# Designing a nanobody against an MmcQ/YjbR family protein

The target was an MmcQ/YjbR family DNA-binding protein from a Chloroflexota bacterium.

Target sequence: MPEFTHDPEMEPVLDNLMAGMPHVTKGKMFGYPGYKVNGKLAVGLFDVGLTAKVGAEKAQEVIGQPGVQAFEPMPGRVWKDWVHIVEDNLDDYAKHRALYEFAVQYVAENG

Starting nanobody, numbered sequentially along the chain: QVQLVESGGGLVQAGGSLRLSCAASGITVPIFIMGWYRQAPGKERELVAGIITGTGRTYYADSVKGRFTISRDNAKNTVYLQMNSLKPEDTAVYYCAALLDGSNAELYWGQGTQVTVSS

Modelled complex:
Amino acid sequence: MPEFTHDPEMEPVLDNLMAGMPHVTKGKMFGYPGYKVNGKLAVGLFDVGLTAKVGAEKAQEVIGQPGVQAFEPMPGRVWKDWVHIVEDNLDDYAKHRALYEFAVQYVAENG
Amino acid sequence: QVQLVESGGGLVQAGGSLRLSCAASGITVPIFIMGWYRQAPGKERELVAGIITGTGRTYYADSVKGRFTISRDNAKNTVYLQMNSLKPEDTAVYYCAALLDGSNAELYWGQGTQVTVSS
């Protein structure tokens, strides 16, 4: 069976995107790097790309935009409050900065 | 309320084996990942092994690859860690951890079980 992992090139990308965001703390959950607000994950790495907890309403609004898809970490199990951001070009992850900022605020307010 | 209960720790001579178990109870949403961390005195807690319950994908720290095997019994919400060819540097408190499926992504911890490997 293949190991669960993340792309090591993505960790510096995540760190750069989250630099300067207030009240976040970097951590790892089962080896996956991520940024937490009040101990709760807001933006993190998973397999390919980034995940962000934005709440079900925002997720529904943005899923289907280029690079933004539903987060389904196990077949048949969609995490409705989360989006999965996947880009072929590492520089393109910065295009979703407003969504990462929204996730930080969402988790700060909703726990 | 979620509870993780570890068992199977103890004292063993170098080269020996132990099998740890961790049973989860109070589960109201499915478990996404279960696994084992360890913490030796004066050191930070480190990930040892993990398994994604829905797919069976596993992770092992480089220091334990080829010696430790994680396995699961999803019907019992239980994972096992078979630890072979134990070394004194494997001495630590071993903690079961779980990440639940769904929107919350909360990490849960057991109270730990001591593993001591004597030379």
């Amino acid at each position: 069976m293949p190991e669960f992992t993340h792309d090591p090139e993505m960790e510096p990308v995540l760190d750069n995107l989250m630099a300067g965001m207030p009240h976040v703390t970097k951590g790892k959950m089962f080896g996956y790097p991520g940024y937490k607000v009040n101990g709760k994950l807001a933006v993190g790495l998973f397999d390919v790309g980034l995940t962000a907890k934005v709440g079900a309403e925002k997720a529904q609004e943005v899923i289907g935009q280029p690079g933004v898809q539903a987060f389904e970490p196990m077949p048949g199990r969609v995490w409705k409050d989360w989006v999965h951001i996947v880009e072929d070009n590492l520089d393109d992850y910065a295009k979703h900065r407003a969504l990462y900022e929204f996730a930080v605020q969402y988790v700060a307010e909703n726990g | 309320q979620v509870q993780l209960v570890e068992s199977g720790g103890g004292l063993v001579q170098a080269g020996g084996s132990l099998r740890l178990s961790c049973a989860a109870s109070g589960i109201t949403v499915p478990i996404f990942i279960m696994g084992w961390y360890r913490q030796a005195p004066g050191k930070e807690r480190e990930l040892v092994a993990g398994i994604i319950t829905g797919t069976g994908r596993t992770y092992y720290a480089d220091s334990v690859k080829g010696r430790f095997t994680i396995s699961r019994d999803n019907a019992k919400n239980t994972v096992y860690l078979q630890m072979n060819s134990l070394k004194p540097e494997d001495t630590a408190v071993y903690y079961c951890a779980a990440l639940l499926d769904g929107s919350n992504a909360e990490l849960y911890w057991g109270q730990g079980t001591q593993v001591t490997v004597s030379s």

All structures and binding effects were predicted by computer, not measured.

Candidate 1. In the A98Y and N104D variant, predicted recognition of the target was essentially unchanged. In the binder's CDR3, D104 turned glancing contacts with target K40 and K53 into salt bridges, while position 98 still only grazed target F30. The new charge pairs brought no evident gain, and the starting design remained the template.

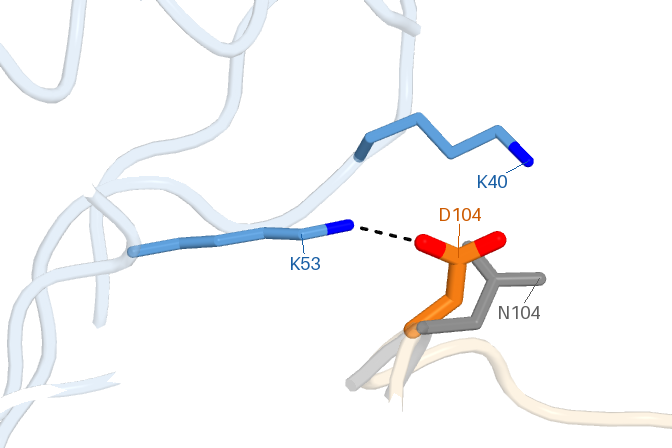
N104D beside target K40 and K53, with the old side chain in gray, the new one in orange and target residues in blue. Dashes in these pictures mark polar contacts in a single prediction; some don't hold up in repeat predictions, and the text doesn't count them.

Candidate 2. Once I52R was made, the modelled interaction was greatly strengthened. In CDR2, isoleucine had rested against target F4 alone. Arginine kept that contact, reached F46, hydrogen-bonded to Y32 and formed a salt bridge with D47. Its long stem and charged tip apparently suited this patch of aromatic rings beside an acid. This became the template.

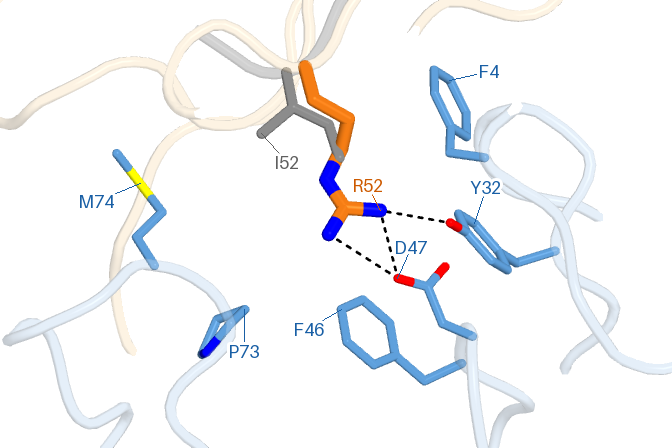
I52R with target F4, Y32, F46, D47, P73 and M74.

Candidate 3. As a result of V29L and R52I, predicted affinity fell sharply. Binder position 29 had no stable contact either way, while restoring isoleucine gave up target Y32, F46 and D47. Given the previous result, losing the arginine was the likely cause, and the template kept R52.

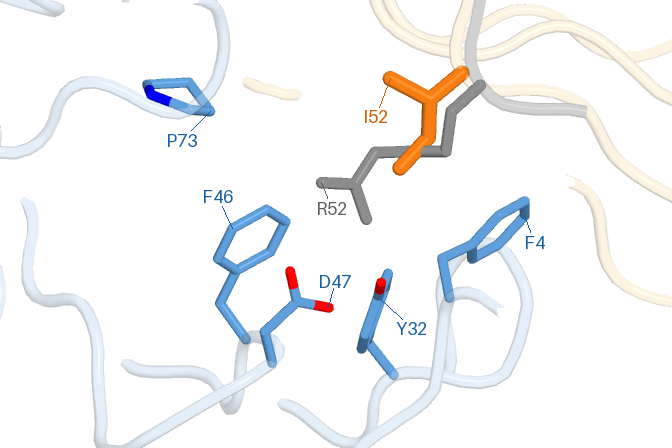
R52I with target F4, Y32, F46, D47 and P73.

Candidate 4. According to the structural model, G50D decreased binding. The CDR2 aspartate lay against target F30 and hydrogen-bonded to the G31 backbone, but binder I33 and R52 both lost hold of target F4. Making room for a side chain may have displaced them, and glycine was retained.

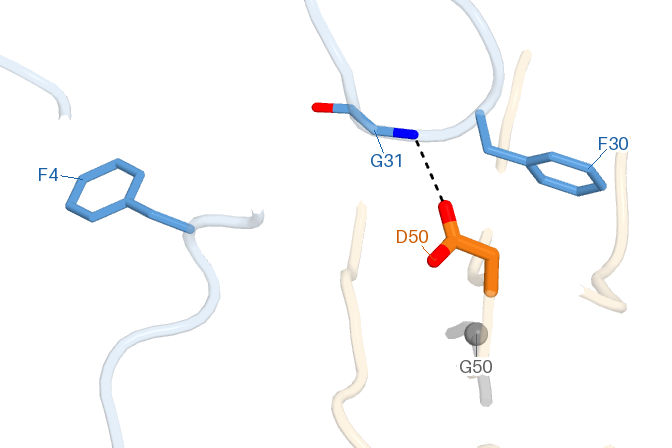
G50D with target F4, F30 and G31.

Candidate 5. When it came to G35I, predicted binding got much worse, and the substitution was dropped. The CDR1 glycine had just brushed target F30. A branched side chain might crowd that ring, but the complex could not be modelled reliably, so no new contacts could confirm this.

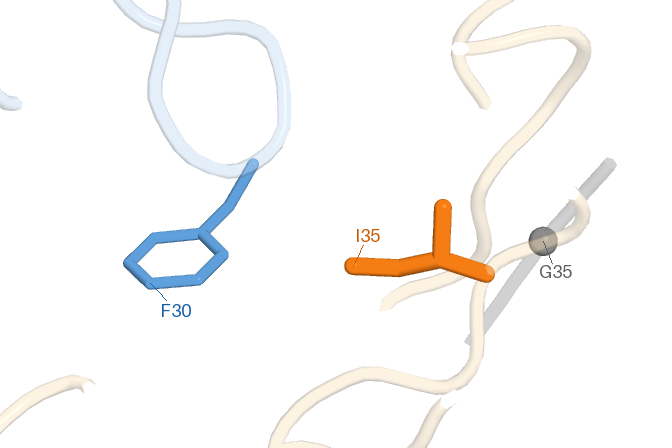
G35I with target F30.

Candidate 6. M34F and Y59M together probably improved binding, going by the prediction. Binder position 34 in CDR1 still only skimmed target F30, and M59 in CDR2 leaned on target F4 as the tyrosine had. These contacts did not explain the gain or show which substitution mattered. Both entered the template.

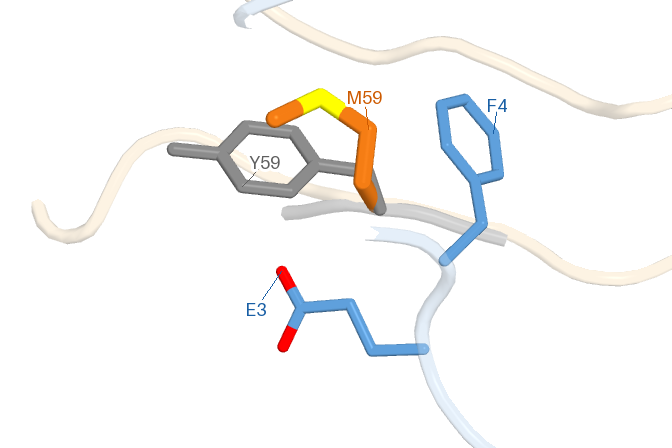
Y59M with target E3 and F4.

Candidate 7. In the F32L and I33F variant, predicted recognition was far poorer. In CDR1, the smaller L32 kept target P73, M74 and W79 but lost F46, while F33 added target Y32 to F4 and F30. Binder L99 also left target M29. Shifting bulk between these neighbours seemed to spoil the fit, and neither substitution was kept.

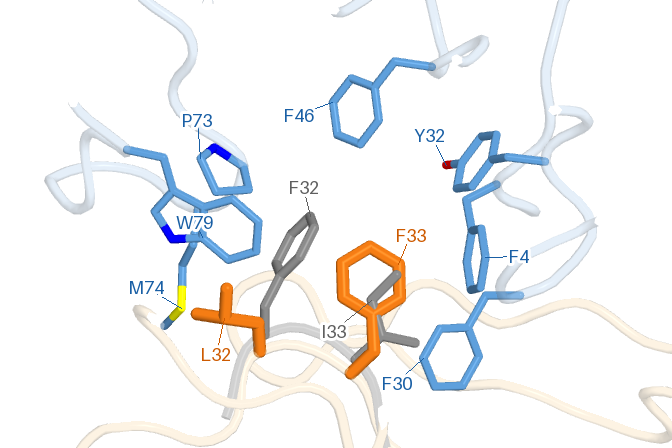
F32L and I33F with target F4, F30, Y32, F46, P73, M74 and W79.

Candidate 8. Once I33S and L100I were made, the modelled interaction was severely undermined. The small, polar S33 held target F30 but not F4, and position 100 lost its faint touch on target W79. Binder F32 also parted from target F46 and W79, and binder Y37 lost its hydrogen bond to the target F30 backbone. Reduced hydrophobic packing was a plausible cause, and the template stood.

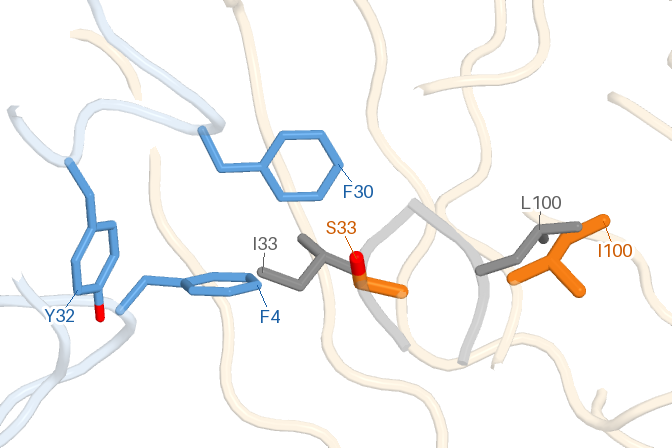
I33S and L100I with target F4, F30 and Y32.

Candidate 9. As a result of G35S and T55V, computed affinity dropped steeply. Binder S35 pressed against target F30, while framework Y37 lost its hydrogen bond to that residue and L47 lost its packing there. V55 gave up a marginal contact with target M1. Even serine may have been too large at position 35, and the pair was discarded.

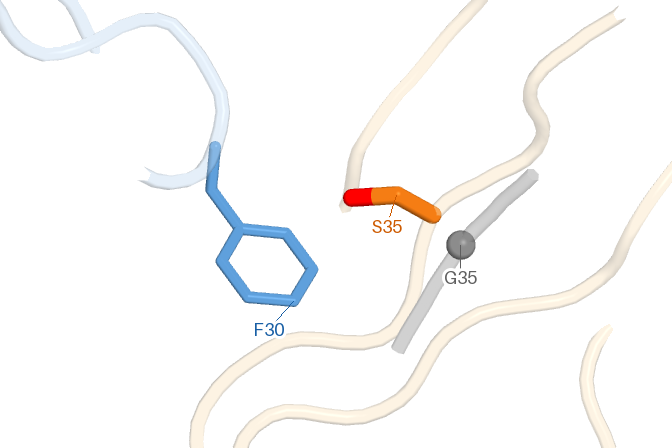
G35S with target F30.

Candidate 10. According to the structural model, L99Y and S103E left binding about the same. In CDR3, Y99 kept target M29 and F30 and added W79, whereas E103 lost the hydrogen bonds to target K53, D81 and W82. Gains and losses may have cancelled, and the template was unchanged.

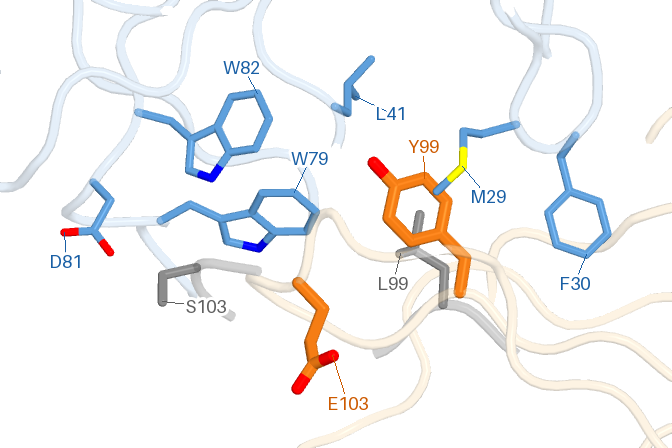
L99Y and S103E with target M29, F30, L41, W79, D81 and W82.

Candidate 11. With I31L and F32I, predicted binding got worse. Binder position 31 stayed at the fringe of target M74, while I32 held target P73, M74 and W79 but missed F46. Leucine had lost the same contact, suggesting that the phenylalanine ring was better at spanning this patch. Neither substitution was adopted.

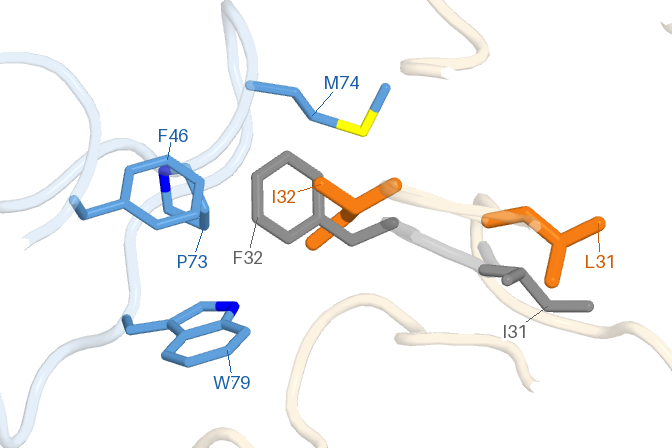
F32I and I31L with target F46, P73, M74 and W79.

Candidate 12. G54L and T58P were predicted to improve binding. In CDR2, L54 reached target P75, where glycine had made no lasting contact. P58 preserved the backbone hydrogen bond with target F4 and added packing against M1. Extra nonpolar contact, and perhaps a stiffer backbone, could account for the gain. Both joined the template.

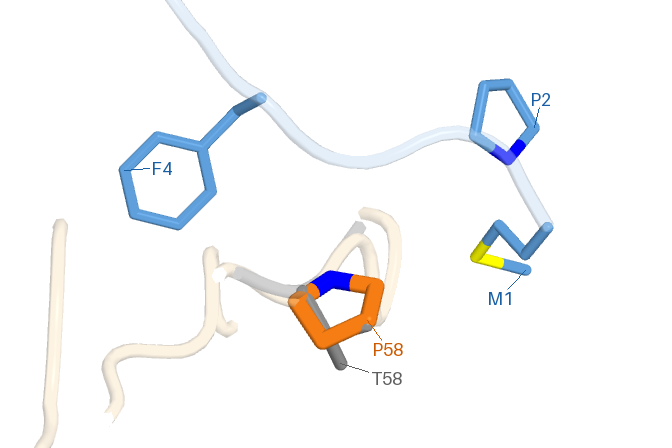
T58P with target M1, P2 and F4.

Candidate 13. In the I33H and L107M variant, predicted recognition was much poorer. H33 still met target F4 and F30, and M107 in CDR3 still met target M29 and F30, although binder Y60 lost a backbone hydrogen bond to target E3. Histidine may be too polar between two phenylalanines, but the contacts explained little of so large a loss. Both substitutions were set aside.

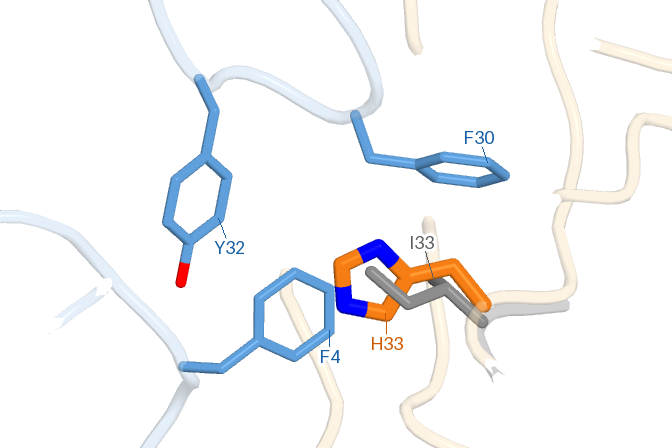
I33H with target F4, F30 and Y32.

Candidate 14. Once G35E was made, the modelled interaction was greatly weakened. Glutamate hardly engaged target F30 and G31, yet binder Y37 lost both its packing and its hydrogen bond to F30, and binder I33 lost target F4. Nonpolar, polar and charged replacements had now all appeared in much poorer candidates, pointing to a need for space. The template kept G35.

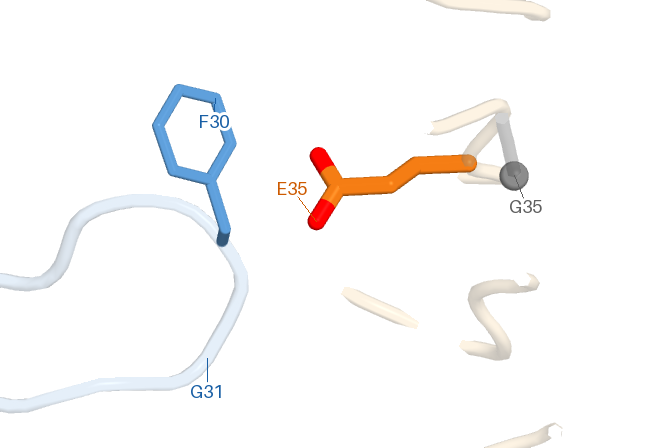
G35E with target F30 and G31.

Candidate 15. As a result of R52H and L99G, expected affinity decreased dramatically. Histidine stayed against target F4 but, being shorter and mostly uncharged, replaced neither the Y32 hydrogen bond nor the D47 salt bridge. G99 had no side chain to cover target M29 and W79. Either loss could have mattered, and the pair was rejected.

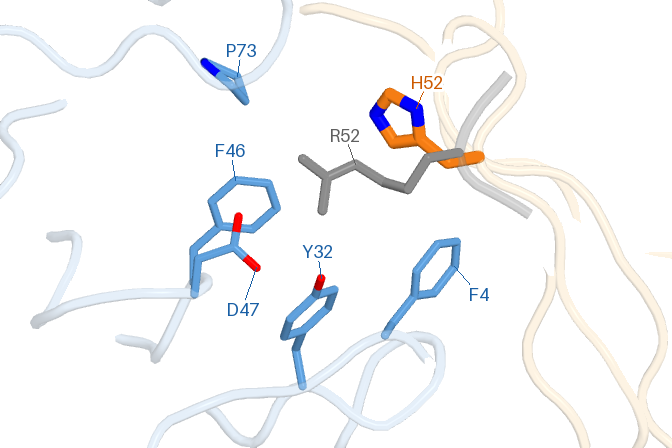
R52H with target F4, Y32, F46, D47 and P73.

Candidate 16. According to the structural model, P58L and N104G decreased binding. L58 kept the backbone bond to target F4 but lost M1, and G104 traded a hydrogen bond and packing with target K53 for fleeting contacts nearby. A new salt bridge from binder R57 to target D47 was among gains that apparently fell short of compensating, so the template stayed.

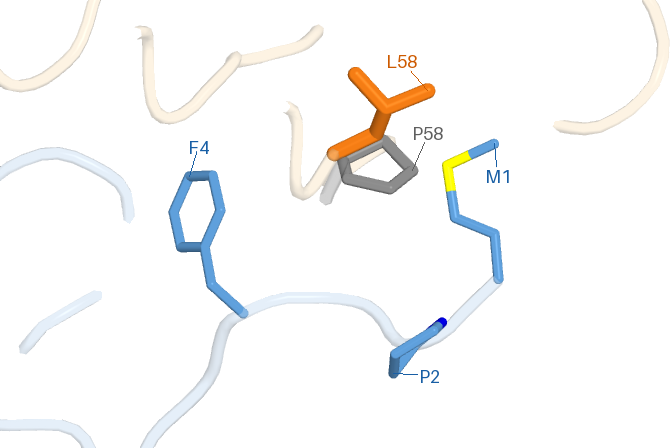
P58L with target M1, P2 and F4.

Candidate 17. As for M59F and L100V, predicted binding got far worse. F59 settled on target F30 instead of F4, and binder I33 and R52 lost F4 as well. Position 100 remained marginal to target W79, so disruption around F4 seemed the likelier cause. Neither substitution was carried forward.

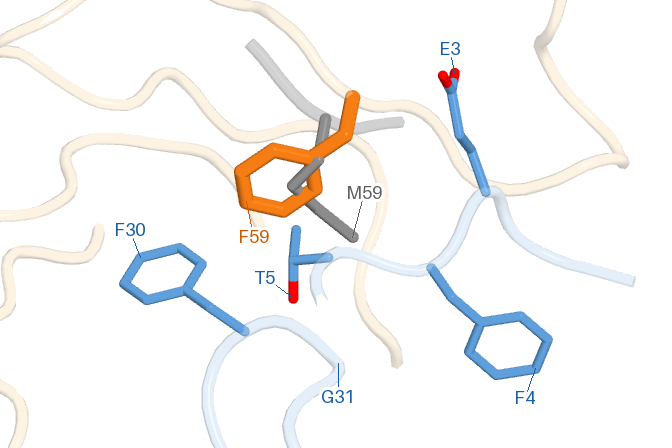
M59F with target E3, F4, T5, F30 and G31.

Candidate 18. V29I and G50S probably impaired binding, and the predicted loss was large. Position 29 still only brushed target R77. S50 packed against target F30 and hydrogen-bonded to its backbone, but binder I33 and R52 lost target F4, just as with aspartate. This again suggested crowding at position 50, and the template was retained.

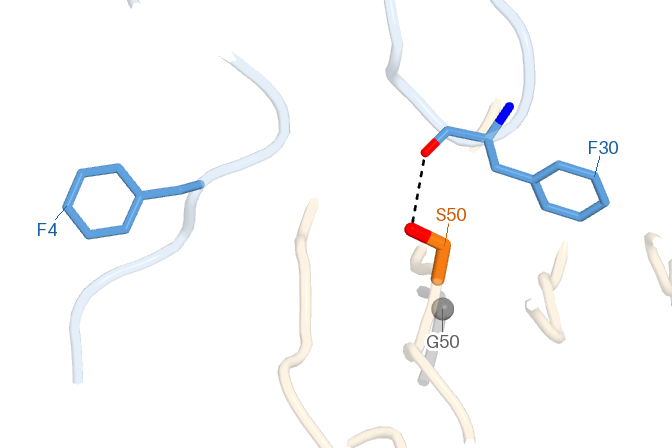
G50S with target F4 and F30.

The best design was candidate 12, which carried M34F, I52R, G54L, T58P and Y59M. It had a confidently modelled interface and was predicted to bind far better than the starting nanobody.

Final sequence: QVQLVESGGGLVQAGGSLRLSCAASGITVPIFIFGWYRQAPGKERELVAGIRTLTGRPMYADSVKGRFTISRDNAKNTVYLQMNSLKPEDTAVYYCAALLDGSNAELYWGQGTQVTVSS

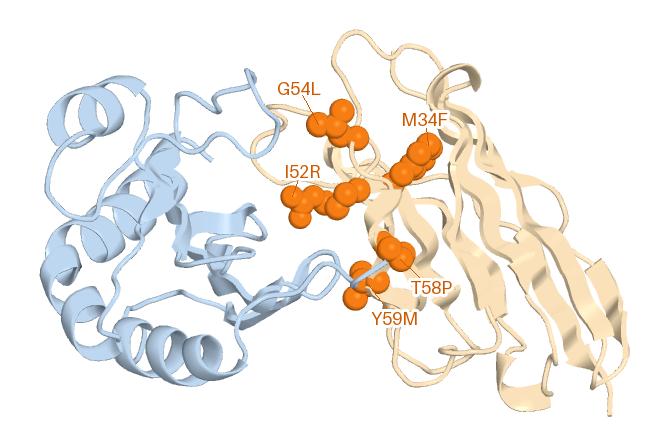
The final complex, with the target in pale blue, the binder in pale orange and side chains that differ from the start as orange spheres.

The predictions favored a binder that held target F4 and F30 at once. Binder I33 spanned both, with Y37, L47 and L107 around F30 and M59 against F4. The clearest single gain was arginine at binder position 52, which combined packing with polar bonds to target Y32 and D47. Aromatic F32 covered target F46, P73 and M74, while nonpolar L54 and P58, favored as a pair, reached target P75 and M1. In CDR3, hydrophobic L99 met target M29 and W79, and acidic D101 and E106 paired with target R77 and K40.

The predictions argued against side chains at binder G35 and G50, where even new contacts came with the loss of existing ones. Smaller aliphatic residues at 32, polar or aromatic residues at 33 and phenylalanine at 59 also looked worth avoiding, although each was tried only alongside another substitution.